The target was subunit Rpo11 of DNA-directed RNA polymerase from a Euryarchaeota archaeon: MAIKVLLNDGPELRIRITGESHTALQMFRSRLNENKDVEYANYFVGHPELDEPEFYVRCKKGKDPAKILKGLCKNIASEFDGLTLP

The starting binder was a 120-residue nanobody (VHH): EVQLAESGGGLVEPGGSLRLSCAASGRTISKMTMGWGRQAPGKQRELVATIYPDGSTNYVDSVKGRFTISRDNAKNTVYLQMNSLKPEDTAVYYCNARDFSRYYGYSESWGQGTQVTVSS

The two are predicted to dock like this:
């Protein structure tokens, strides 16, 4: 997964994401929209011949979408660390 | 909603150059992903160049090195500098705007198009 920040402007964050599946992007969208501090999150893949997927996050006033996204990534990593396989 | 008006198309010889302009109105484009698409006769419209809010750009291989997309946020305008034009570049060129910053989330708009013809 490679991330490039396209816009980080107060409560709004737009990033370009490469190297992730559609399923993974749907999981991030779902988890972000469950967060009480997130007003809206979504992604689009754009025009496949030219675009890489973009992710959009808008948070409530005074909340930082980059910190929220970083926190989600840490929580997901922690969930995998806690996984016990038979 | 953003309104897009293209200009600068015309007839040009192979190897020539044209500069397309896209004047945007109704909304500012500084936070938008802007682009240029083209539609050749009998073909589907294809996006050929994109410029993102951070200023980074991307191009399809067939135009890379010959076309340069740029924007002037103060003038609310996007440009496409087309050099070393080939007959294969003959198409209607459309300005494209994509935005997530609106209340309704993602939106995409296209202009009316400007004809570019490359012929001897």
């Amino acid at each position: 997964m490679a991330i490039k920040v396209l816009l980080n402007d107060g409560p709004e964050l737009r990033i370009r994401i490469t190297g992730e599946s559609h399923t993974a992007l749907q999981m991030f969208r779902s988890r972000l929209n469950e967060n009480k501090d997130v007003e809206y999150a979504n992604y689009f893949v754009g025009h496949p011949e030219l675009d890489e997927p973009e992710f959009y996050v808008r948070c409530k006033k005074g909340k930082d979408p980059a910190k929220i996204l970083k926190g989600l990534c840490k929580n997901i990593a922690s969930e995998f660390d806690g996984l016990t396989l038979p | 909603e953003v309104q897009l008006a293209e200009s600068g198309g015309g007839l040009v010889e192979p190897g020539g150059s044209l500069r397309l302009s896209c004047a945007a109105s109704g909304r500012t484009i500084s936070k938008m992903t802007m682009g240029w698409g083209r539609q050749a006769p009998g073909k589907q419209r294809e996006l050929v160049a994109t410029i993102y809010p951070d200023g980074s750009t991307n191009y399809v291989d067939s135009v890379k090195g010959r076309f340069t997309i740029s924007r002037d946020n103060a003038k609310n305008t996007v440009y496409l500098q087309m050099n070393s034009l080939k007959p294969e570049d003959t198409a209607v060129y459309y300005c494209n705007a994509r935005d997530f910053s609106r209340y309704y989330g993602y939106s995409e708009s296209w202009g009316q198009g400007t004809q570019v013809t490359v012929s001897s």

The site spanned target strands carrying Lys4, Leu6, Leu7, Asp9, Arg14, Arg16, Phe44 and Tyr56, and a loop carrying His47, Leu50 and Asp51. All three CDRs reached it, and the binder's framework residues Leu47 and Val60 rested on the loop. Numbering ran sequentially along each chain, not by an antibody scheme. Nothing here was made or assayed; all structures and binding effects were computed.

## Design 1

In silico, Tyr52Phe + Pro53Ser sharply lowered affinity. In CDR2, Tyr52 had packed against target Leu6 and Arg16 and hydrogen-bonded to target Asp51, while Pro53 lay against that same leucine. The mutations removed a hydroxyl and a rigid ring. The variant had no reliable pose, and either loss could have been responsible.

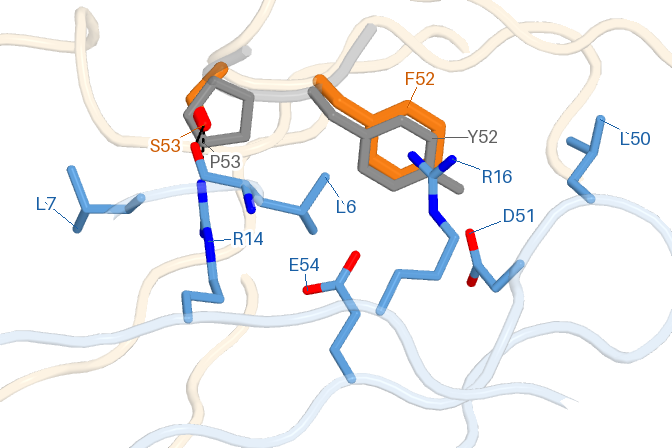
Tyr52Phe + Pro53Ser near target Leu6, Arg16 and Asp51, with old side chains gray, new ones orange and target residues blue. In every panel, a dashed line is a polar contact in that particular model; the text follows the consensus of the predictions, so the two can differ.

## Design 2

Given Tyr52Arg, the model expected greatly diminished binding. No dependable pose emerged. Arginine might have paired with target Asp51, but it probably replaced the aromatic packing poorly and brought positive charge toward target Arg16.

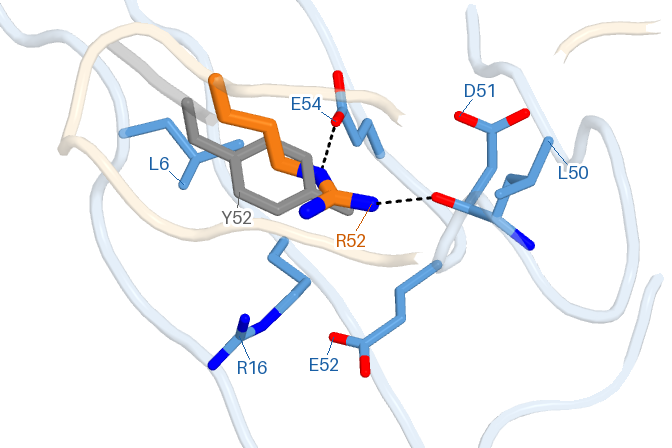
Tyr52Arg with target Leu6, Arg16 and Asp51.

## Design 3

Introduced into the starting binder, Arg98His + Gly105Met produced a predicted loss in binding. In CDR3, Arg98 had formed a salt bridge with target Asp51, whereas Gly105 only grazed target Tyr40. The new pose was uncertain. A shorter, mostly neutral histidine would struggle to keep the bridge, though replacing a flexible glycine may also have mattered.

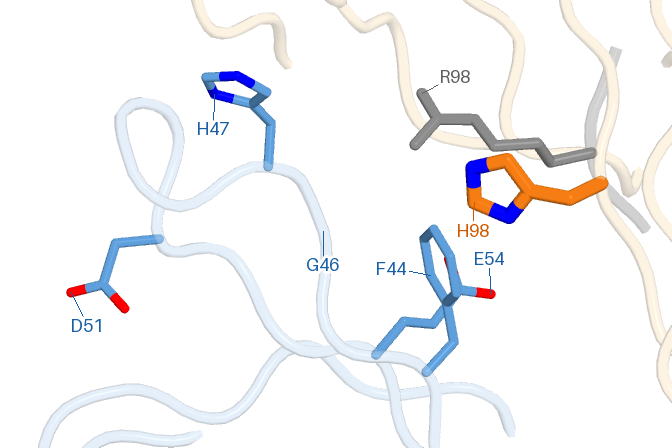
Arg98His with target Phe44, His47 and Asp51.

## Design 4

The computed outcome of Thr33Ser was a gain in binding. This CDR1 position hydrogen-bonded to target Arg14 both before and after losing its methyl group. The only new interaction put binder Glu46 near the like-charged target Glu49, so the contacts did not explain the gain. This design became the incumbent.

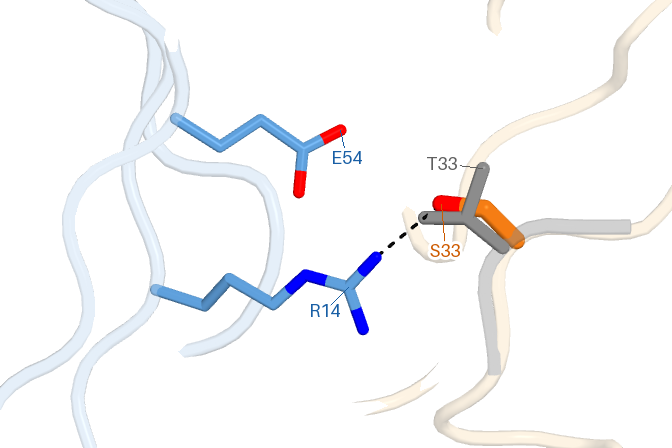
Thr33Ser with target Arg14 and Glu54.

## Design 5

Modelling indicated that Glu108Lys should lower affinity substantially. Glu108 in CDR3 had hydrogen-bonded to target His47, and the variant could not be placed reliably. Lysine cannot accept a hydrogen bond as a carboxylate does, which may have left the histidine without a partner.

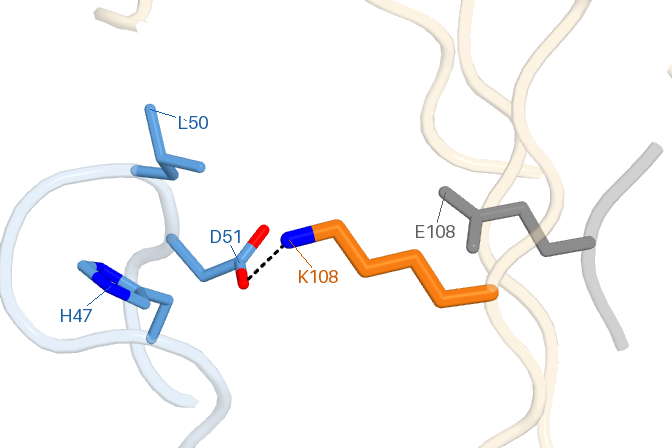
Glu108Lys with target His47, Leu50 and Asp51.

## Design 6

With Tyr106Phe, binding was expected to diminish. Either ring at this CDR3 position packed against target Phe44. Elsewhere, binder Phe100 gained contact with target Arg14, but binder Arg102 lost its salt bridge to target Glu39, suggesting an indirect cost through a shift of the loop.

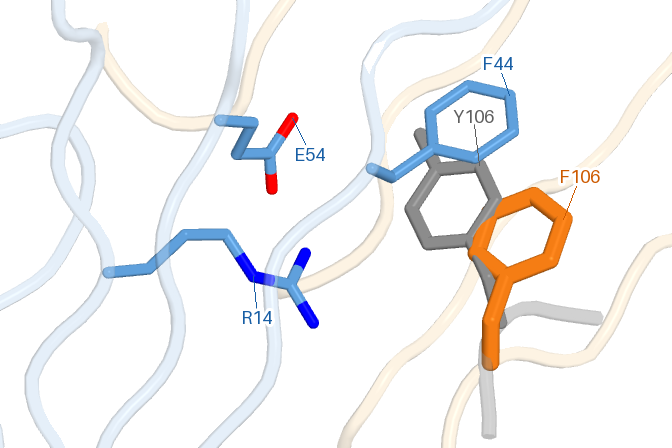
Tyr106Phe with target Arg14, Phe44 and Glu54.

## Design 7

Added to the incumbent, Tyr52Thr + Asp99Trp produced a large predicted loss in binding. Tyr52 had contacted target Arg16 and Asp51, and Asp99 in CDR3 had formed a salt bridge with target Arg14. No credible pose remained. Threonine probably lacked tyrosine's reach, and tryptophan replaced a complementary charge with bulk.

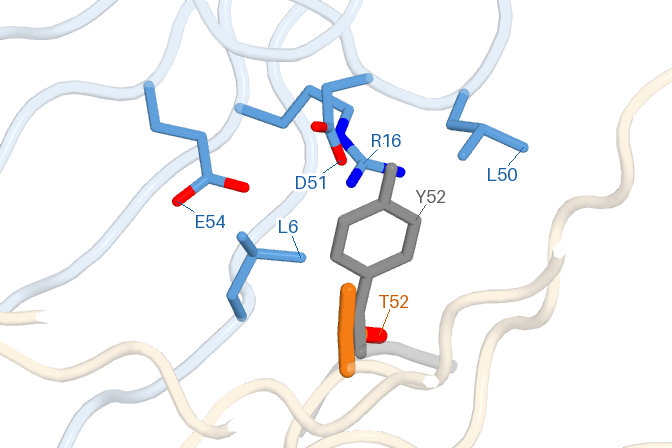
Tyr52Thr with target Leu6, Arg16 and Asp51.

## Design 8

The modelled outcome of Lys31Trp + Asn58Met was a severe loss of binding. Lys31 in CDR1 had formed salt bridges with target Asp9 and Glu12. Asn58 in CDR2 had packed on target Leu50 and hydrogen-bonded to its backbone. The new pose was unresolved, but both replacements traded polar side chains for hydrophobic ones, a plausible source of the loss.

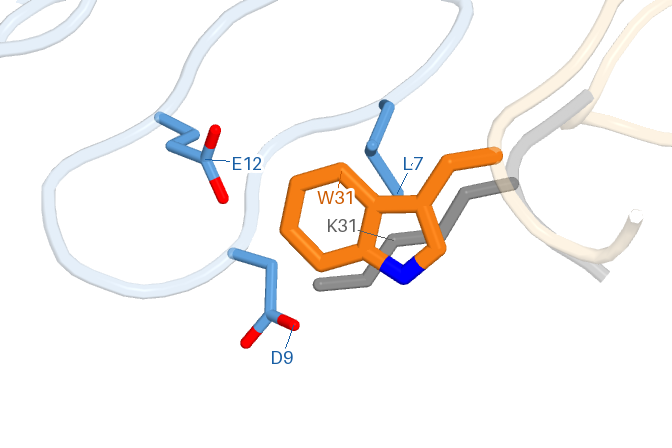
Lys31Trp with target Leu7, Asp9 and Glu12.

## Design 9

In silico, Pro53Ser + Ser101Asn + Tyr106Phe lowered affinity steeply. Ser53 exchanged proline's packing on target Leu6 for a hydrogen bond to its backbone. Asn101, where serine had made no lasting contact, merely brushed target Tyr40 and Arg58, and Phe106 stayed on target Phe44. Binder Ser33 switched from target Arg14 to Glu54, and binder Glu108 released target His47. The new hydrogen bonds apparently did not compensate for this rearrangement.

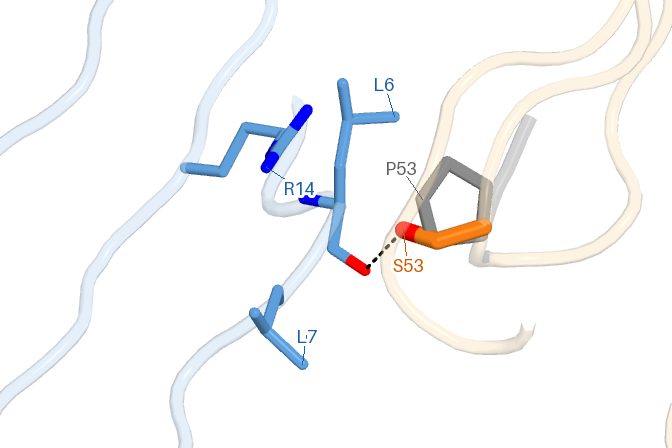
Pro53Ser with target Leu6, Leu7 and Arg14.

## Design 10

Given Ser33Lys + Arg102Lys, the model expected much weaker binding. Ser33 had hydrogen-bonded to target Arg14, and Arg102 in CDR3 had formed a salt bridge with target Glu39 and a backbone hydrogen bond to target Arg58. No trustworthy pose was found. A long cation beside target Arg14 seemed the likelier problem, but neither mutation was tried alone.

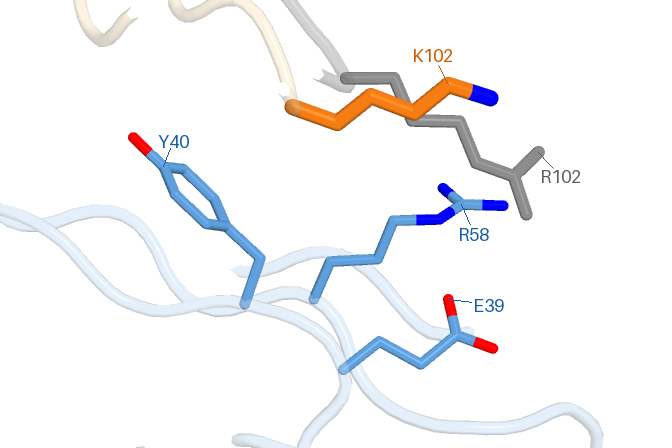
Arg102Lys with target Glu39, Tyr40 and Arg58.

## Design 11

Introduced into the incumbent, Asn58Arg + Phe100Tyr + Tyr103Arg produced a predicted gain in binding. Binder Arg58 kept the packing on target Leu50 and reached target Glu52 for a salt bridge, despite the nearby positive charge of target Arg16. Phe100 had packed against target Tyr40, Phe44 and Tyr56; Tyr100 kept Phe44 and now met target Arg14 and Glu54, polar neighbours suited to a hydroxylated ring. Position 103 made no persistent contact before or after.

Binder Asp99 and Arg102 lost their salt bridges, so the gain looked like a net trade, with no single mutation isolated. All three were carried forward.

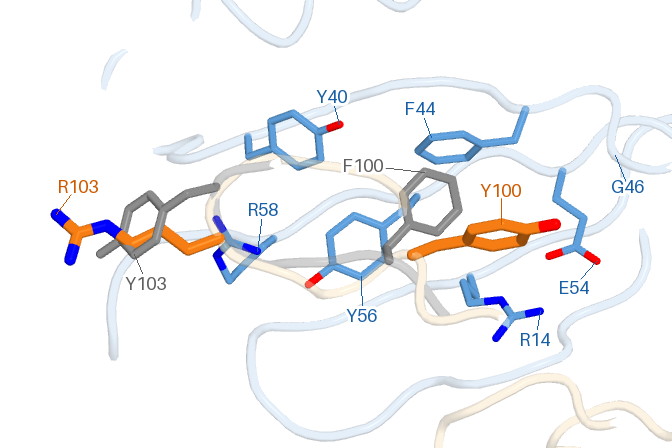
Phe100Tyr + Tyr103Arg with target Arg14, Tyr40, Phe44, Glu54 and Tyr56.

## Design 12

The computed outcome of Pro53Ala + Arg98Lys was a major loss of binding. Pro53 had packed against target Leu6 and Arg14, while Arg98 lay on target His47 and paired with target Asp51. The pose became uncertain. Lysine kept the charge, so the loss may have reflected the missing flat guanidinium group, the missing proline ring, or both.

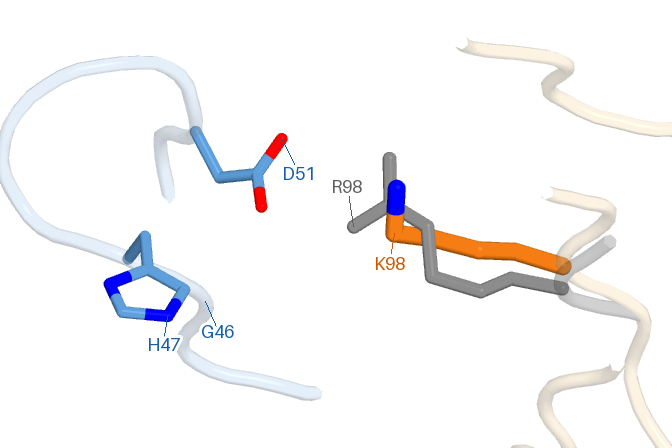
Arg98Lys with target Gly46, His47 and Asp51.

## Design 13

Modelling indicated that Lys31Leu should lower affinity. Leucine preserved the packing on target Leu7 and the backbone hydrogen bond to target Arg14, but could not form the salt bridges to target Asp9 and Glu12. Although contacts also shifted in CDR3, this single mutation suggested that the acidic patch rewarded a positive charge.

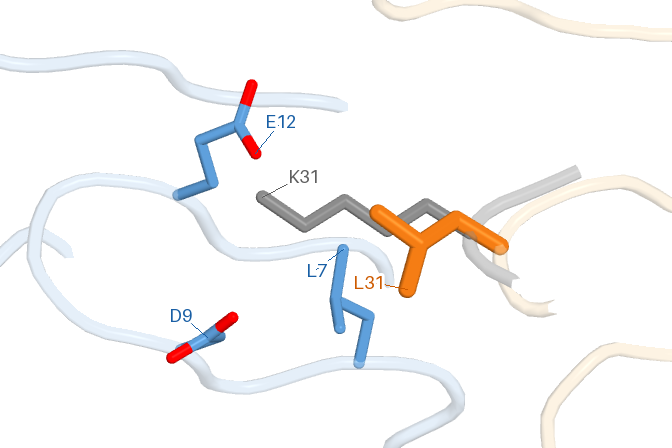
Lys31Leu with target Leu7, Asp9 and Glu12.

## Design 14

With Arg58Tyr + Tyr100Gln, binding was expected to fall sharply. The variant had no convincing pose. It gave up the charge that paired with target Glu52 and the ring that packed against target Arg14, Phe44 and Glu54, and either could have accounted for the drop.

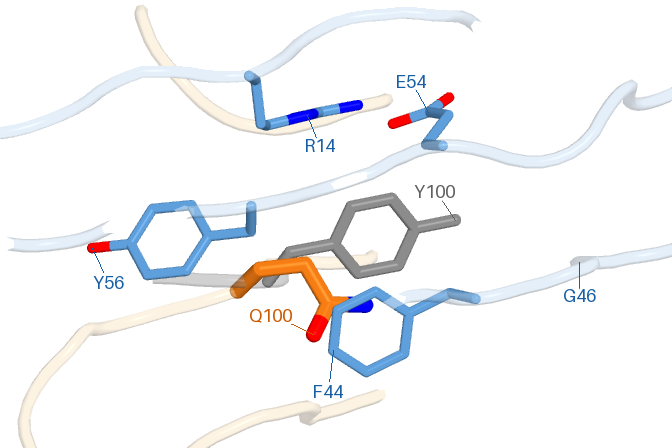
Tyr100Gln, laid onto the earlier design's pose, with target Arg14, Phe44, Glu54 and Tyr56.

## Design 15

Added to the incumbent, Tyr52Trp + Pro53Glu produced a large predicted loss in binding. No pose could be assigned with confidence. Tryptophan remained aromatic but lacked tyrosine's hydroxyl for target Asp51, and glutamate put a charge where proline had lain on hydrophobic target Leu6. Both seemed poor fits.

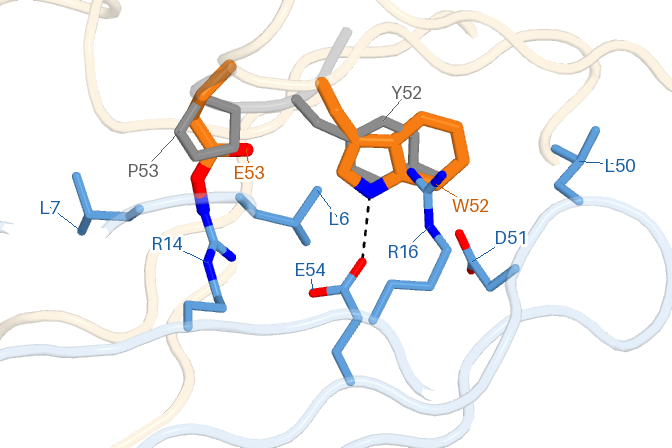
Tyr52Trp + Pro53Glu with target Leu6, Arg14, Arg16 and Asp51.

## Design 16

The modelled outcome of Asp54Tyr was a steep loss of binding. Asp54 in CDR2 had formed a salt bridge with target Lys4, packed on target Leu6 and joined it through a backbone-to-backbone hydrogen bond. The new pose was unreliable. Tyrosine removed the charge, and its bulk may have kept the backbones apart.

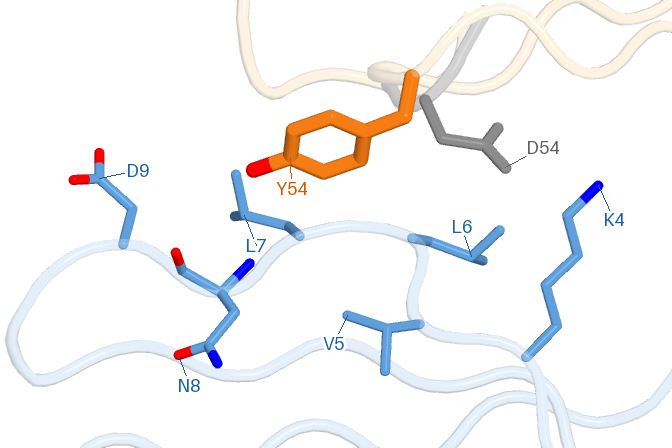
Asp54Tyr, laid onto the earlier design's pose, with target Lys4, Val5 and Leu6.

## Design 17

In silico, Met32Ile + Tyr106Lys raised affinity greatly. Position 32 in CDR1 only skimmed target Arg14 with either side chain. Lys106 gave up tyrosine's packing on target Phe44 without finding another steady partner, and binder Lys31 lost its contacts with target Leu7 and Arg14. These changes did not explain the gain, which might have arisen from loop conformation. Both mutations entered the incumbent.

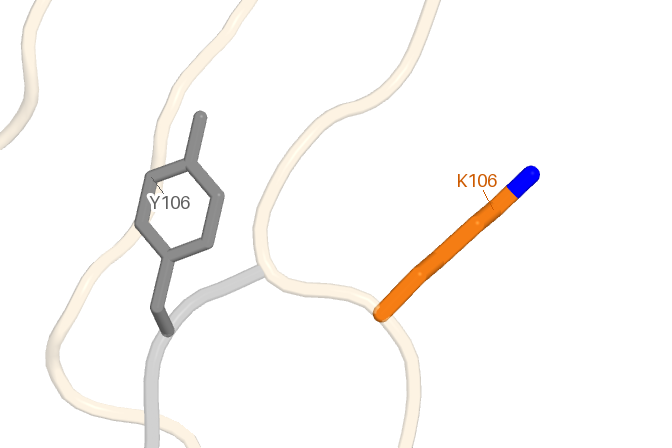
Tyr106Lys, with the old binder laid onto the new pose and no target residue near enough to draw.

## Design 18

Given Pro53Leu + Tyr100Asn, the model expected strongly diminished binding. Leu53 kept contact with target Leu6 but traded target Arg14 for Leu7. Asn100 hydrogen-bonded to target Arg14 and still touched Phe44, yet lost the ring's packing on target Glu54 and Tyr56. Binder Asp54 also lost its backbone bond to target Leu6, and binder Ser33 its bond to target Arg14, suggesting a wider loosening of the fit.

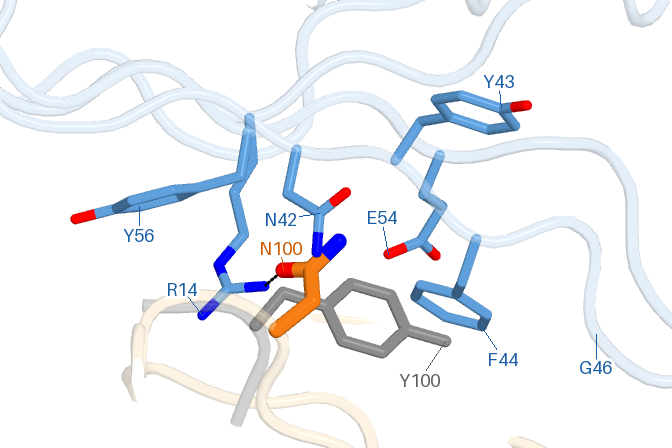
Pro53Leu + Tyr100Asn's change at position 100, with target Arg14, Phe44, Glu54 and Tyr56.

## The final design and the target's preferences

Design 17 was the overall best, with a confidently modelled interface and far stronger predicted binding than the start. It carried Met32Ile + Thr33Ser + Asn58Arg + Phe100Tyr + Tyr103Arg + Tyr106Lys.

Final sequence: EVQLAESGGGLVEPGGSLRLSCAASGRTISKISMGWGRQAPGKQRELVATIYPDGSTRYVDSVKGRFTISRDNAKNTVYLQMNSLKPEDTAVYYCNARDYSRRYGKSESWGQGTQVTVSS

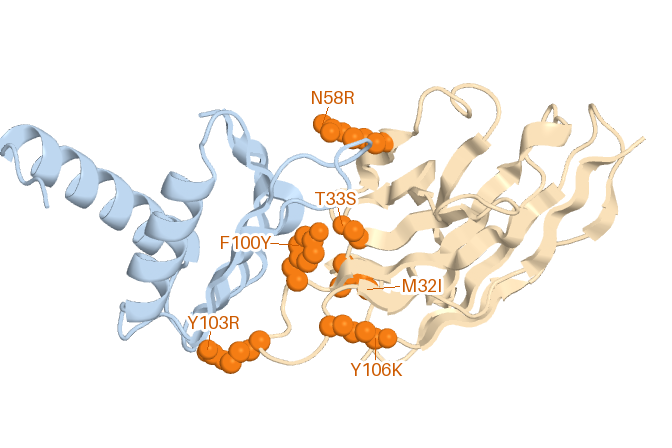
The final complex, with the target pale blue, the binder pale orange and side chains that differ from the start as orange spheres.

The predictions favored keeping the CDR2 core: Tyr52 to pack on target Leu6 and hydrogen-bond to target Asp51, Pro53 against target Leu6 and Arg14, and Asp54 to pair with target Lys4 and the strand backbone. Every design that altered this core fared much worse, although Pro53 was never changed alone.

Around it, they favored complementary polar side chains: Lys31 for target Asp9, a small serine at 33 for target Arg14, Arg58 for target Glu52, Arg98 for target Asp51 and Glu108 for target His47. Position 100 appeared to suit an aromatic ring spanning target Arg14, Phe44, Glu54 and Tyr56. The support for positions 58, 98 and 100 came only from combined mutations, as did that for Ile32, Arg103 and Lys106; the ring at 106 was dispensable in that setting.

The changes to avoid, by these predictions, were removing or reversing a paired charge at 31, 54 or 108, replacing Tyr52, and exchanging the rings at 53 and 100 for small polar side chains, even when those offered a new hydrogen bond.